Interviewer: How does a binder cover a surface where greasy side chains sit among lysines and exposed backbone? That is the problem at this site on the eukaryotic large ribosomal subunit protein uL14.

The target sequence is: MKRGRAGKMCKLRMAMGLNVCSLMNCADNSGAKNLYIIAVIGIGGRLNKLPKASPGDMVLCSVKKGKPELRKKVLKGVVVRQKKAWRRREGVFVYFEDNAGVIVNDKGEMKGSAIQGPVAKECAELWPKIASCAPAIC

The starting minibinder, of 73 residues, is: EQYPEGIPRTIAQERESSRNAIQILQDFIDILEAKEAGGEELTGDERSLYRLAREIKRMLQRHIRMLNELEAQ

Computed backbone of the complex, before any changes:
Amino acid sequence: MKRGRAGKMCKLRMAMGLNVCSLMNCADNSGAKNLYIIAVIGIGGRLNKLPKASPGDMVLCSVKKGKPELRKKVLKGVVVRQKKAWRRREGVFVYFEDNAGVIVNDKGEMKGSAIQGPVAKECAELWPKIASCAPAIC
Amino acid sequence: EQYPEGIPRTIAQERESSRNAIQILQDFIDILEAKEAGGEELTGDERSLYRLAREIKRMLQRHIRMLNELEAQ
Repeated sequence: MKRGRAGKMCKLRMAMGLNVCSLMNCADNSGAKNLYIIAVIGIGGRLNKLPKASPGDMVLCSVKKGKPELRKKVLKGVVVRQKKAWRRREGVFVYFEDNAGVIVNDKGEMKGSAIQGPVAKECAELWPKIASCAPAIC
Repeated sequence: EQYPEGIPRTIAQERESSRNAIQILQDFIDILEAKEAGGEELTGDERSLYRLAREIKRMLQRHIRMLNELEAQ
């Protein structure tokens, strides 16, 4: 089945810069310092490969550094920045200085109330609640 | 093909990372199963995370099997 529009909240393909089983910064003010990416949610597995994540992807993650009440839990997060450059429809390449994500619930609502640093446009377009907490959308 | 952007992970690195992720998921699954065995109902969010954790654990186990086959060739 093909998804070509945001009407079903379809994410457009982009270069994916975050490996599963790696760390990203936690950009929200929830108390988590980083997030360990366990998997990309909603991805059908490719044989012999783990899926990767990019801005706008929801991931299953855990907190490796942060408040004790957040550690050792499995949580959902959304990627908001990546270091790996990707091409936009405009033909320009974009990248950020770090890989970062924020903690969310099933509804896409943030656990924190504010985001430190910019959020990629690709993420903000898919996640209105995240966009509203972002100081900048790039 | 889709292994690490820039610098590739080795088979051993990918296997160890997958094993670590499986352990995190298993610990979480065990907590939730103990909760149900003790008579508590899982919340909707917990049920959703439980199902997802089990699915992802199976995917990682398949990944490790494929890595083992690659190493044996």

Designer: It meets the target's strands and loops with two helices and a leading loop. Every structure and every shift in binding here is a computed prediction, with no measurement behind it. Each step alters the binder and is compared with the template, the best design so far.

Interviewer: The first step pairs Glu14Met with Leu52Ile. In the binder's first helix, Glu14 grazes target Leu50, and in its second, Leu52 rests against target Ile41. What is the net effect on binding?

Designer: A predicted net loss. The variant has no reliable placement on the target, so contacts cannot explain the result, and neither change can be blamed alone.

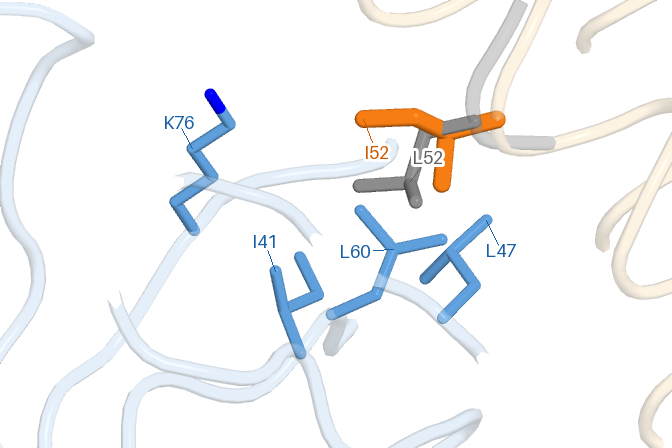
Leu52Ile is shown with the old side chain in gray, the new one in orange, and target Ile41, Leu47, Leu60 and Lys76 in blue. These views use one predicted model apiece and draw its polar contacts as dashes; the text goes by what most predictions agree on, which may be fewer bonds.

Interviewer: What happens when the first helix carries Ala21Ile and Ile24Asn? Ala21 lightly brushes target Cys21, Tyr36 and Ile38, while Ile24 lies against that tyrosine.

Designer: Predicted binding deteriorates sharply, and again the placement is uncertain. Isoleucine may crowd a space that suits alanine, or asparagine may give up a nonpolar contact with the ring.

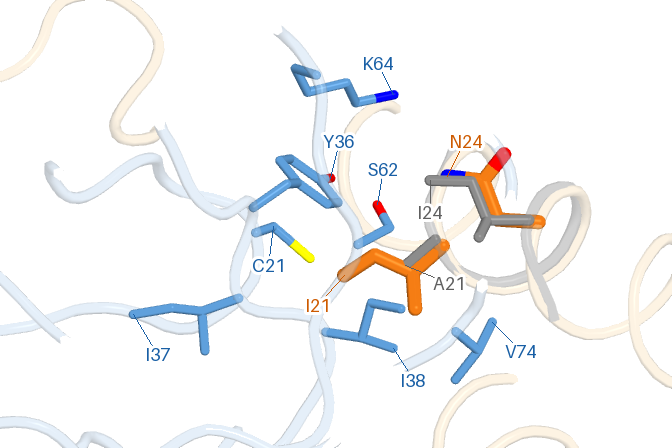
Ile24Asn and Ala21Ile are laid onto the earlier design's pose, near target Cys21, Tyr36 and Ile38.

Interviewer: Phe28, also in the first helix, leans on target Val74. After Phe28Tyr, does binding go down?

Designer: No, it is predicted to rise greatly, and this variant becomes the template. Tyr28 keeps the contact with target Val74 and adds target Lys73. A ring with a polar tip plausibly suits a spot where valine adjoins lysine, though no hydrogen bond appears that would explain so large a gain.

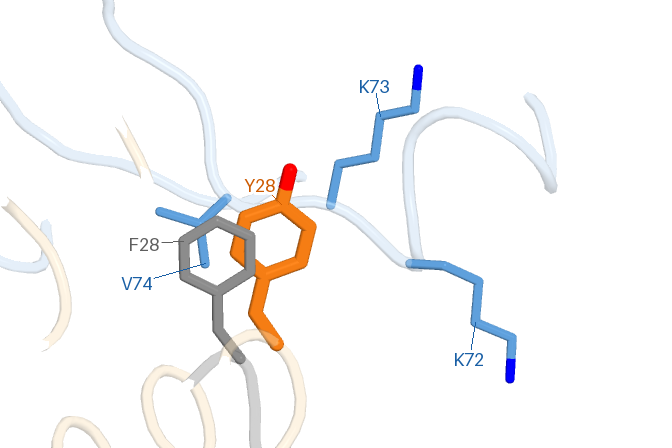
Phe28Tyr is shown beside target Lys72, Lys73 and Val74.

Interviewer: Take Glu1Pro in the leading loop with Leu60His in the second helix. Neither old residue has a steady target contact in this template. Would the binder hold on more firmly?

Designer: Yes, much more firmly in the prediction, and both changes join Tyr28 in the template. Pro1 just reaches target Cys21 and Tyr36, while His60 hydrogen-bonds to the backbone of target Ile38. Elsewhere, binder Asn20 gains a hydrogen bond to target Tyr36, and binder Met59 settles against target Leu50. Histidine can satisfy a strand's polar backbone as leucine cannot, which is an attractive explanation, but the credit belongs to the pair.

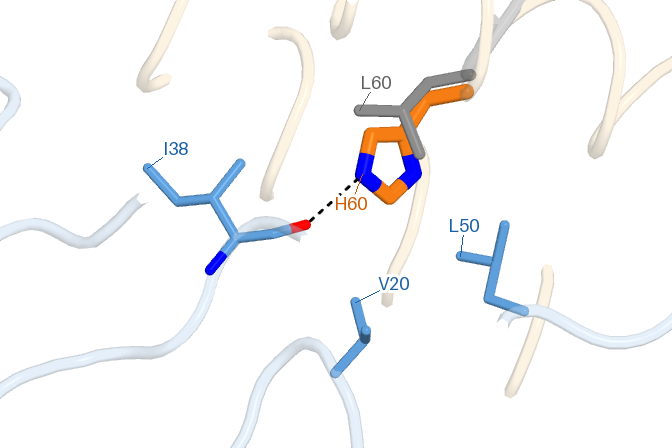
Leu60His is shown with target Val20, Ile38 and Leu50.

Interviewer: Arg9, in the binder's loop, lies against target Asn19 and hydrogen-bonds to the backbone of target Val20. What is the net effect of Arg9Asp?

Designer: A net loss in computed binding. Asp9 finds no lasting partner, and other contacts disappear, including the bond from binder Asn20 to target Tyr36. Aspartate probably lacks both the reach and the hydrogen-bond donors to replace arginine.

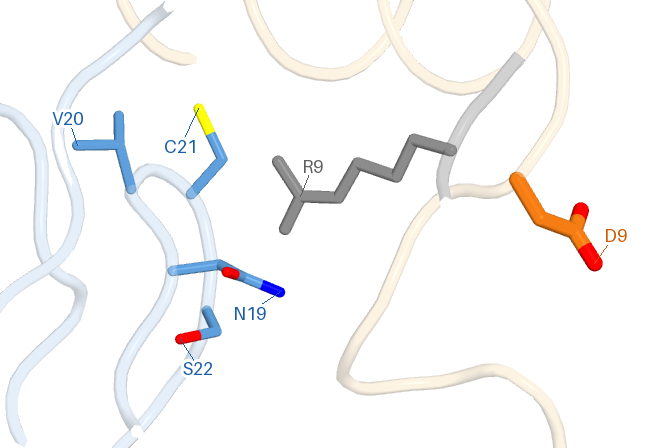
Arg9Asp is shown beside target Asn19, Val20, Cys21 and Ser22.

Interviewer: Binder Tyr28 sits against target Lys73 and Val74. What happens with the reversal, Tyr28Phe?

Designer: Binding is expected to stay level, and the template keeps tyrosine. Phenylalanine now touches both of those residues, so the hydroxyl seems dispensable in this background. The contacts do not settle why it matters earlier, but the value of a change can evidently depend on the rest of the binder.

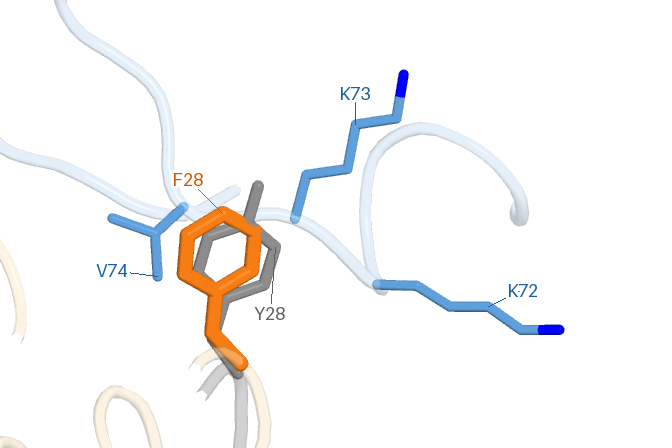
Tyr28Phe is shown with target Lys72, Lys73 and Val74.

Interviewer: Next come Arg9Leu and Met66Gln. Arg9 engages target Asn19 and Val20, and Met66, late in the second helix, skims target Asn48. Does binding fall?

Designer: Yes, it is predicted to fall. Leu9 makes no stable contact, and Gln66 only brushes target Leu47 and Asn48. A leucine side chain cannot form arginine's hydrogen bond, which fits the aspartate result, although glutamine may contribute too.

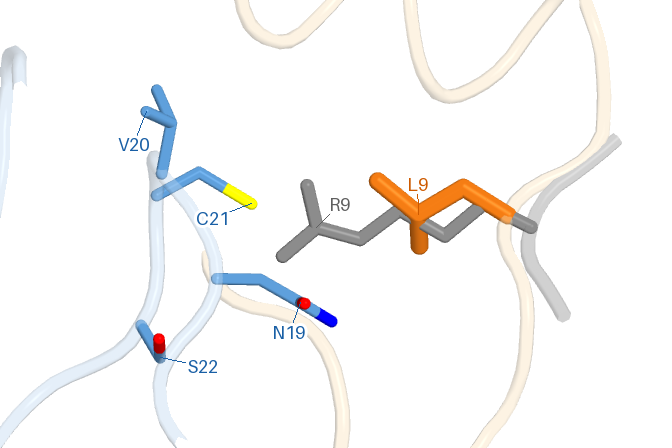
Arg9Leu is shown near target Asn19, Val20, Cys21 and Ser22.

Interviewer: Binder Leu25 nestles against target Ile38 and Val74, while binder Leu67 hardly reaches target Asn48. Would Leu25Ile with Leu67Phe give a firmer hold?

Designer: No, the modelled hold is far weaker. Ile25 keeps target Ile38 but loses Val74, and Phe67 presses against target Asn48. Binder Asn20 and Met59 also lose their respective contacts with target Tyr36 and Leu50. Isoleucine's earlier branch or phenylalanine's bulk may shift how the helices sit.

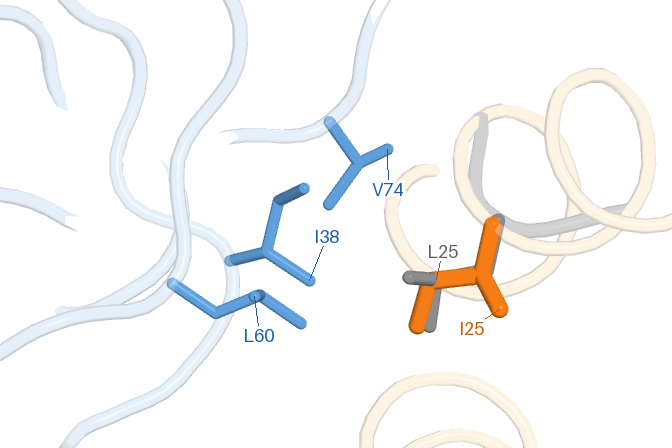
Leu25Ile is shown among target Ile38, Leu60 and Val74.

Interviewer: Asn20, in the first helix, hydrogen-bonds to target Tyr36. What is the net result of Asn20His?

Designer: No net effect is predicted, so asparagine stays. His20 lies against target Tyr36 and hydrogen-bonds to target Lys64, apparently trading one interaction for others of similar worth.

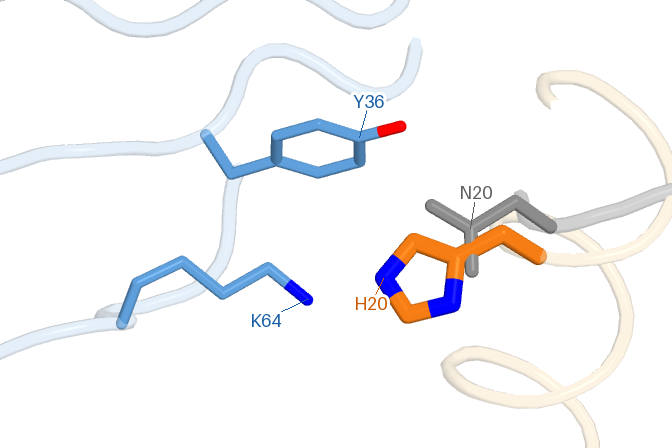
Asn20His is shown with target Tyr36 and Lys64.

Interviewer: And what happens when Asn20Glu replaces that same partner of target Tyr36?

Designer: Predicted binding stays level, and the template stands. Glu20 forms a salt bridge with target Lys64 in place of the bond to tyrosine. Charged groups are already well served by water, so pairing them may bring little extra.

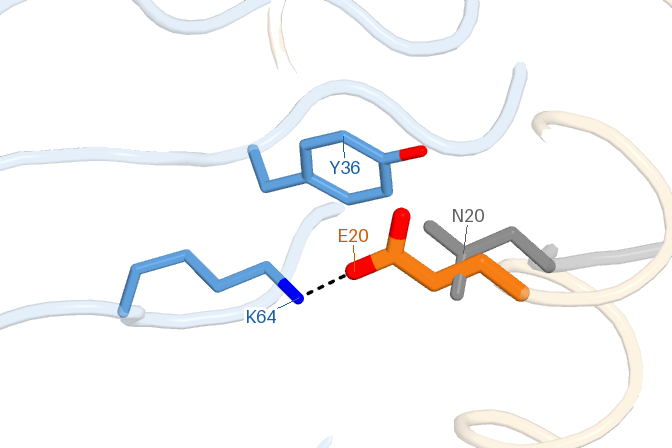
Asn20Glu is shown beside target Tyr36 and Lys64.

Interviewer: Ile31, farther along that helix, makes glancing contact with target Lys72. Does binding drop after Ile31Leu?

Designer: No, it is computed to stay about the same, and the change is not kept. Leu31 touches the lysine just as lightly, probably too lightly for its shape to matter.

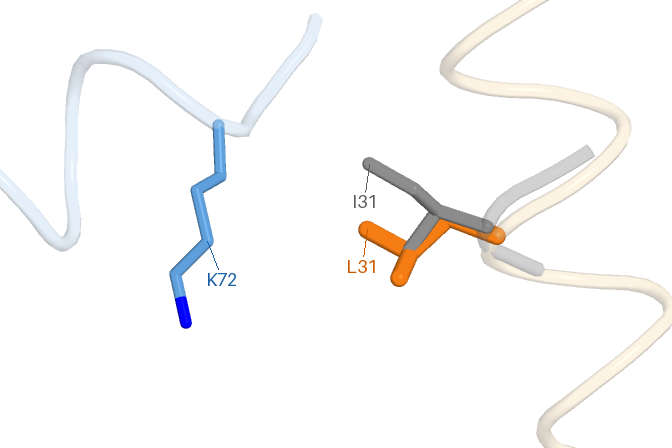
Ile31Leu is shown near target Lys72.

Interviewer: Binder Met66 only grazes target Asn48. With Met66Leu, would the binder grip more firmly?

Designer: No, about as firmly as before, by prediction, so methionine remains. Leu66 makes fuller contact with target Asn48, but a hydrocarbon may gain little from covering a polar loop residue.

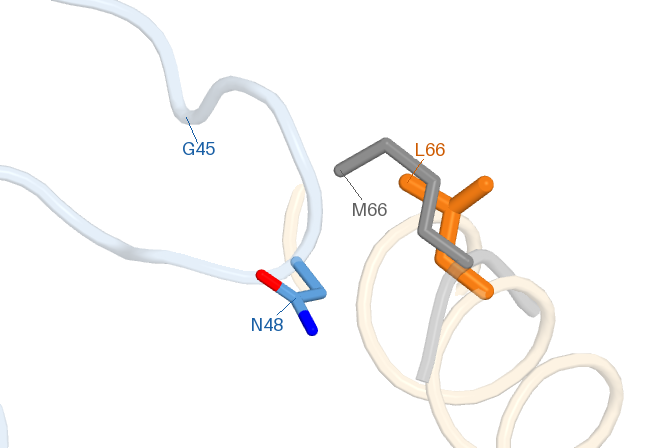
Met66Leu is shown with target Gly45 and Asn48.

Interviewer: Consider Ser18Trp with His63Gln. Ser18 in the first helix brushes target Cys21 and Leu50, and His63 in the second rests on target Lys49 and Leu50. What is the net effect?

Designer: A net loss is predicted. Trp18 spreads over target Val20, Cys21 and Pro51, while Gln63 merely skims target Leu47. Binder Leu25 and Leu49 both lose target Val74. The large indole may displace the helices, or the histidine's contacts may be missed; this step cannot separate the two.

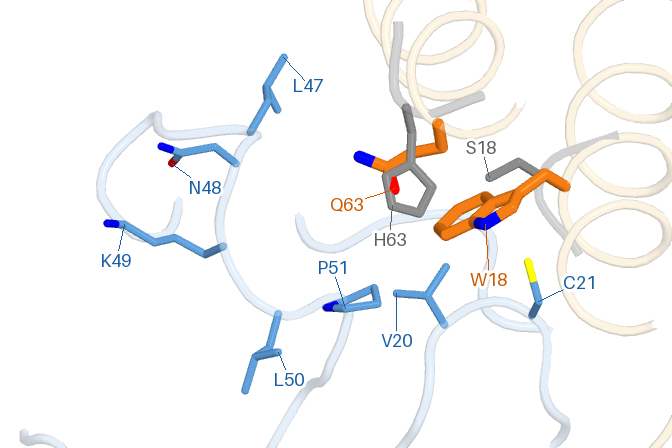
Ser18Trp and His63Gln are shown with target Val20, Cys21 and the stretch from Leu47 to Pro51.

Interviewer: Binder Pro1 lightly touches target Cys21 and Tyr36, and binder Tyr28 covers target Lys73 and Val74. What happens with Pro1Leu and Tyr28Ala?

Designer: Modelled binding deteriorates greatly. Leu1 makes the same faint contacts as proline, while Ala28 retains only target Val74, and binder Leu25 loses its contact with that valine. Removing the ring is the likelier cause, since phenylalanine is tolerated here, but the alanine change is not isolated.

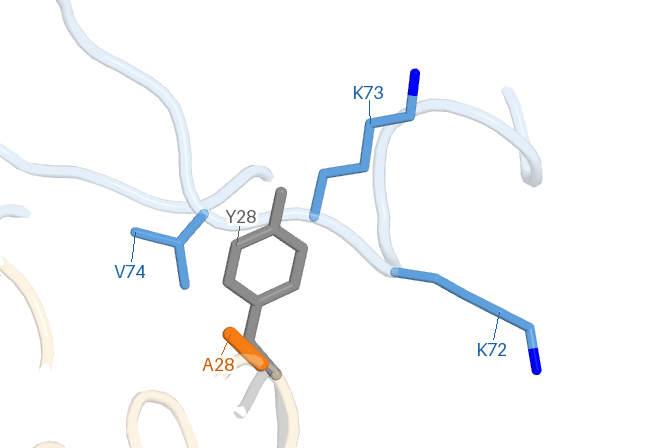
Tyr28Ala is shown beside target Lys72, Lys73 and Val74.

Interviewer: In this template, binder Leu52 fits against target Ile41 and Leu60. Does binding go down after Leu52Tyr?

Designer: Yes, predicted binding goes down. Tyr52 keeps both contacts and adds target Lys76, which also gains a hydrogen bond with binder Ser48. Those contacts do not explain the loss. Perhaps a bulky ring with a polar tip suits this greasy patch less well than leucine.

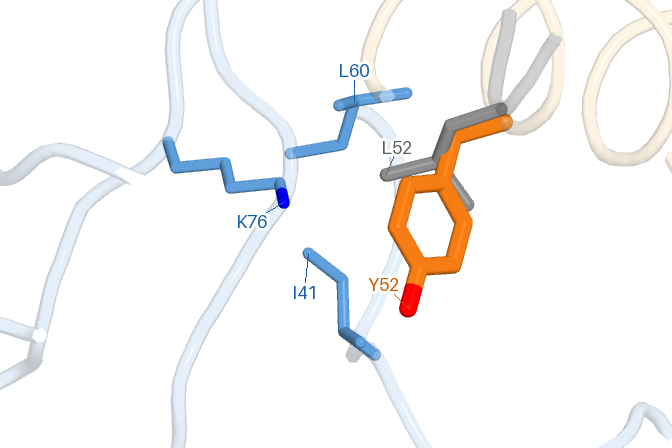
Leu52Tyr is shown with target Ile41, Leu60 and Lys76.

Interviewer: Arg9Ser alters the partner of target Asn19 and Val20, and Leu52Asn the partner of target Ile41 and Leu60. Together, would they give a firmer hold?

Designer: No, a far weaker one is expected. Ser9 has no consistent contact, and Asn52 leaves the nonpolar pair and hydrogen-bonds to target Lys76. That bond probably cannot repay the loss of both the loop's attachment and the hydrophobic packing.

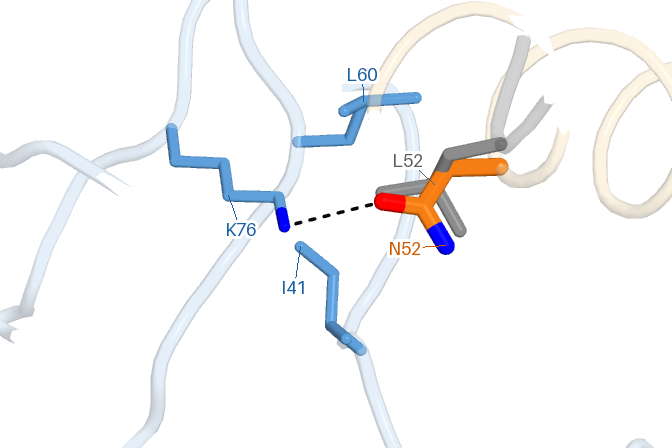
Leu52Asn is shown near target Ile41, Leu60 and Lys76.

Interviewer: Ser48, in the second helix, hydrogen-bonds to target Asp106. What does Ser48Asp do on balance?

Designer: It has no net effect in the prediction, so serine stays. Asp48 forms a salt bridge with target Lys76 but sits near the negative charge of target Asp106. Attraction and repulsion may roughly cancel.

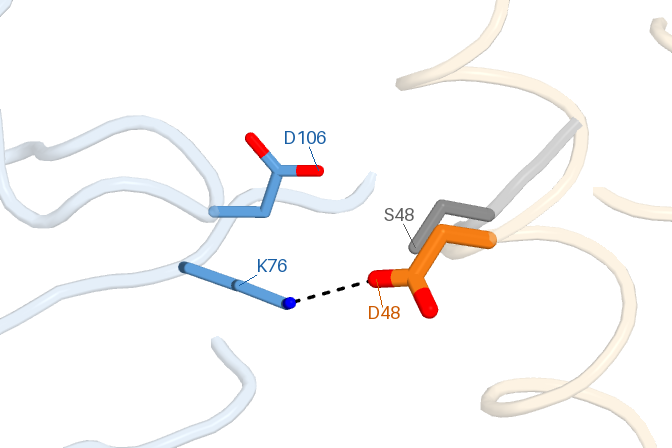
Ser48Asp is shown with target Lys76 and Asp106.

Interviewer: Which design comes out best overall?

Designer: The template carrying Glu1Pro, Phe28Tyr and Leu60His, which is predicted to bind far better than the start.

Its sequence is: PQYPEGIPRTIAQERESSRNAIQILQDYIDILEAKEAGGEELTGDERSLYRLAREIKRMHQRHIRMLNELEAQ

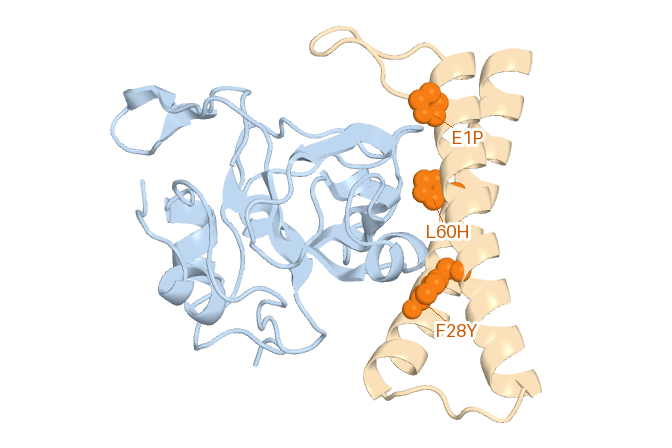
The whole final complex is shown with the target in pale blue, the binder in pale orange, and the side chains that differ from the start as orange spheres.

Interviewer: So what does this target want from a binder?

Designer: The predictions favor a well-fitted nonpolar center. Binder Ile24 covers target Tyr36, binder Leu25 meets target Ile38 and Val74, and binder Leu52 lies on target Ile41 and Leu60. Binder Leu49 and Ile56 extend that surface, though no step varies them. Beside it, an aromatic ring is favored at binder position 28, against target Lys73 and Val74.

They also favor side chains that hydrogen-bond to the target's backbone: Arg9 to target Val20, and His60, whose gain comes together with Pro1, to target Ile38. Binder positions 20, 31, 48 and 66 tolerate the single changes tried, and new salt bridges to the target's lysines bring no predicted advantage.

What they disfavor is a shorter side chain without arginine's hydrogen bond at binder position 9, or tyrosine at 52. With less certainty, because the changes come in pairs, they warn against asparagine at 24 or 52, isoleucine at 25 or 52, added bulk at 18, 21 or 67, and losing the ring at 28 or 63.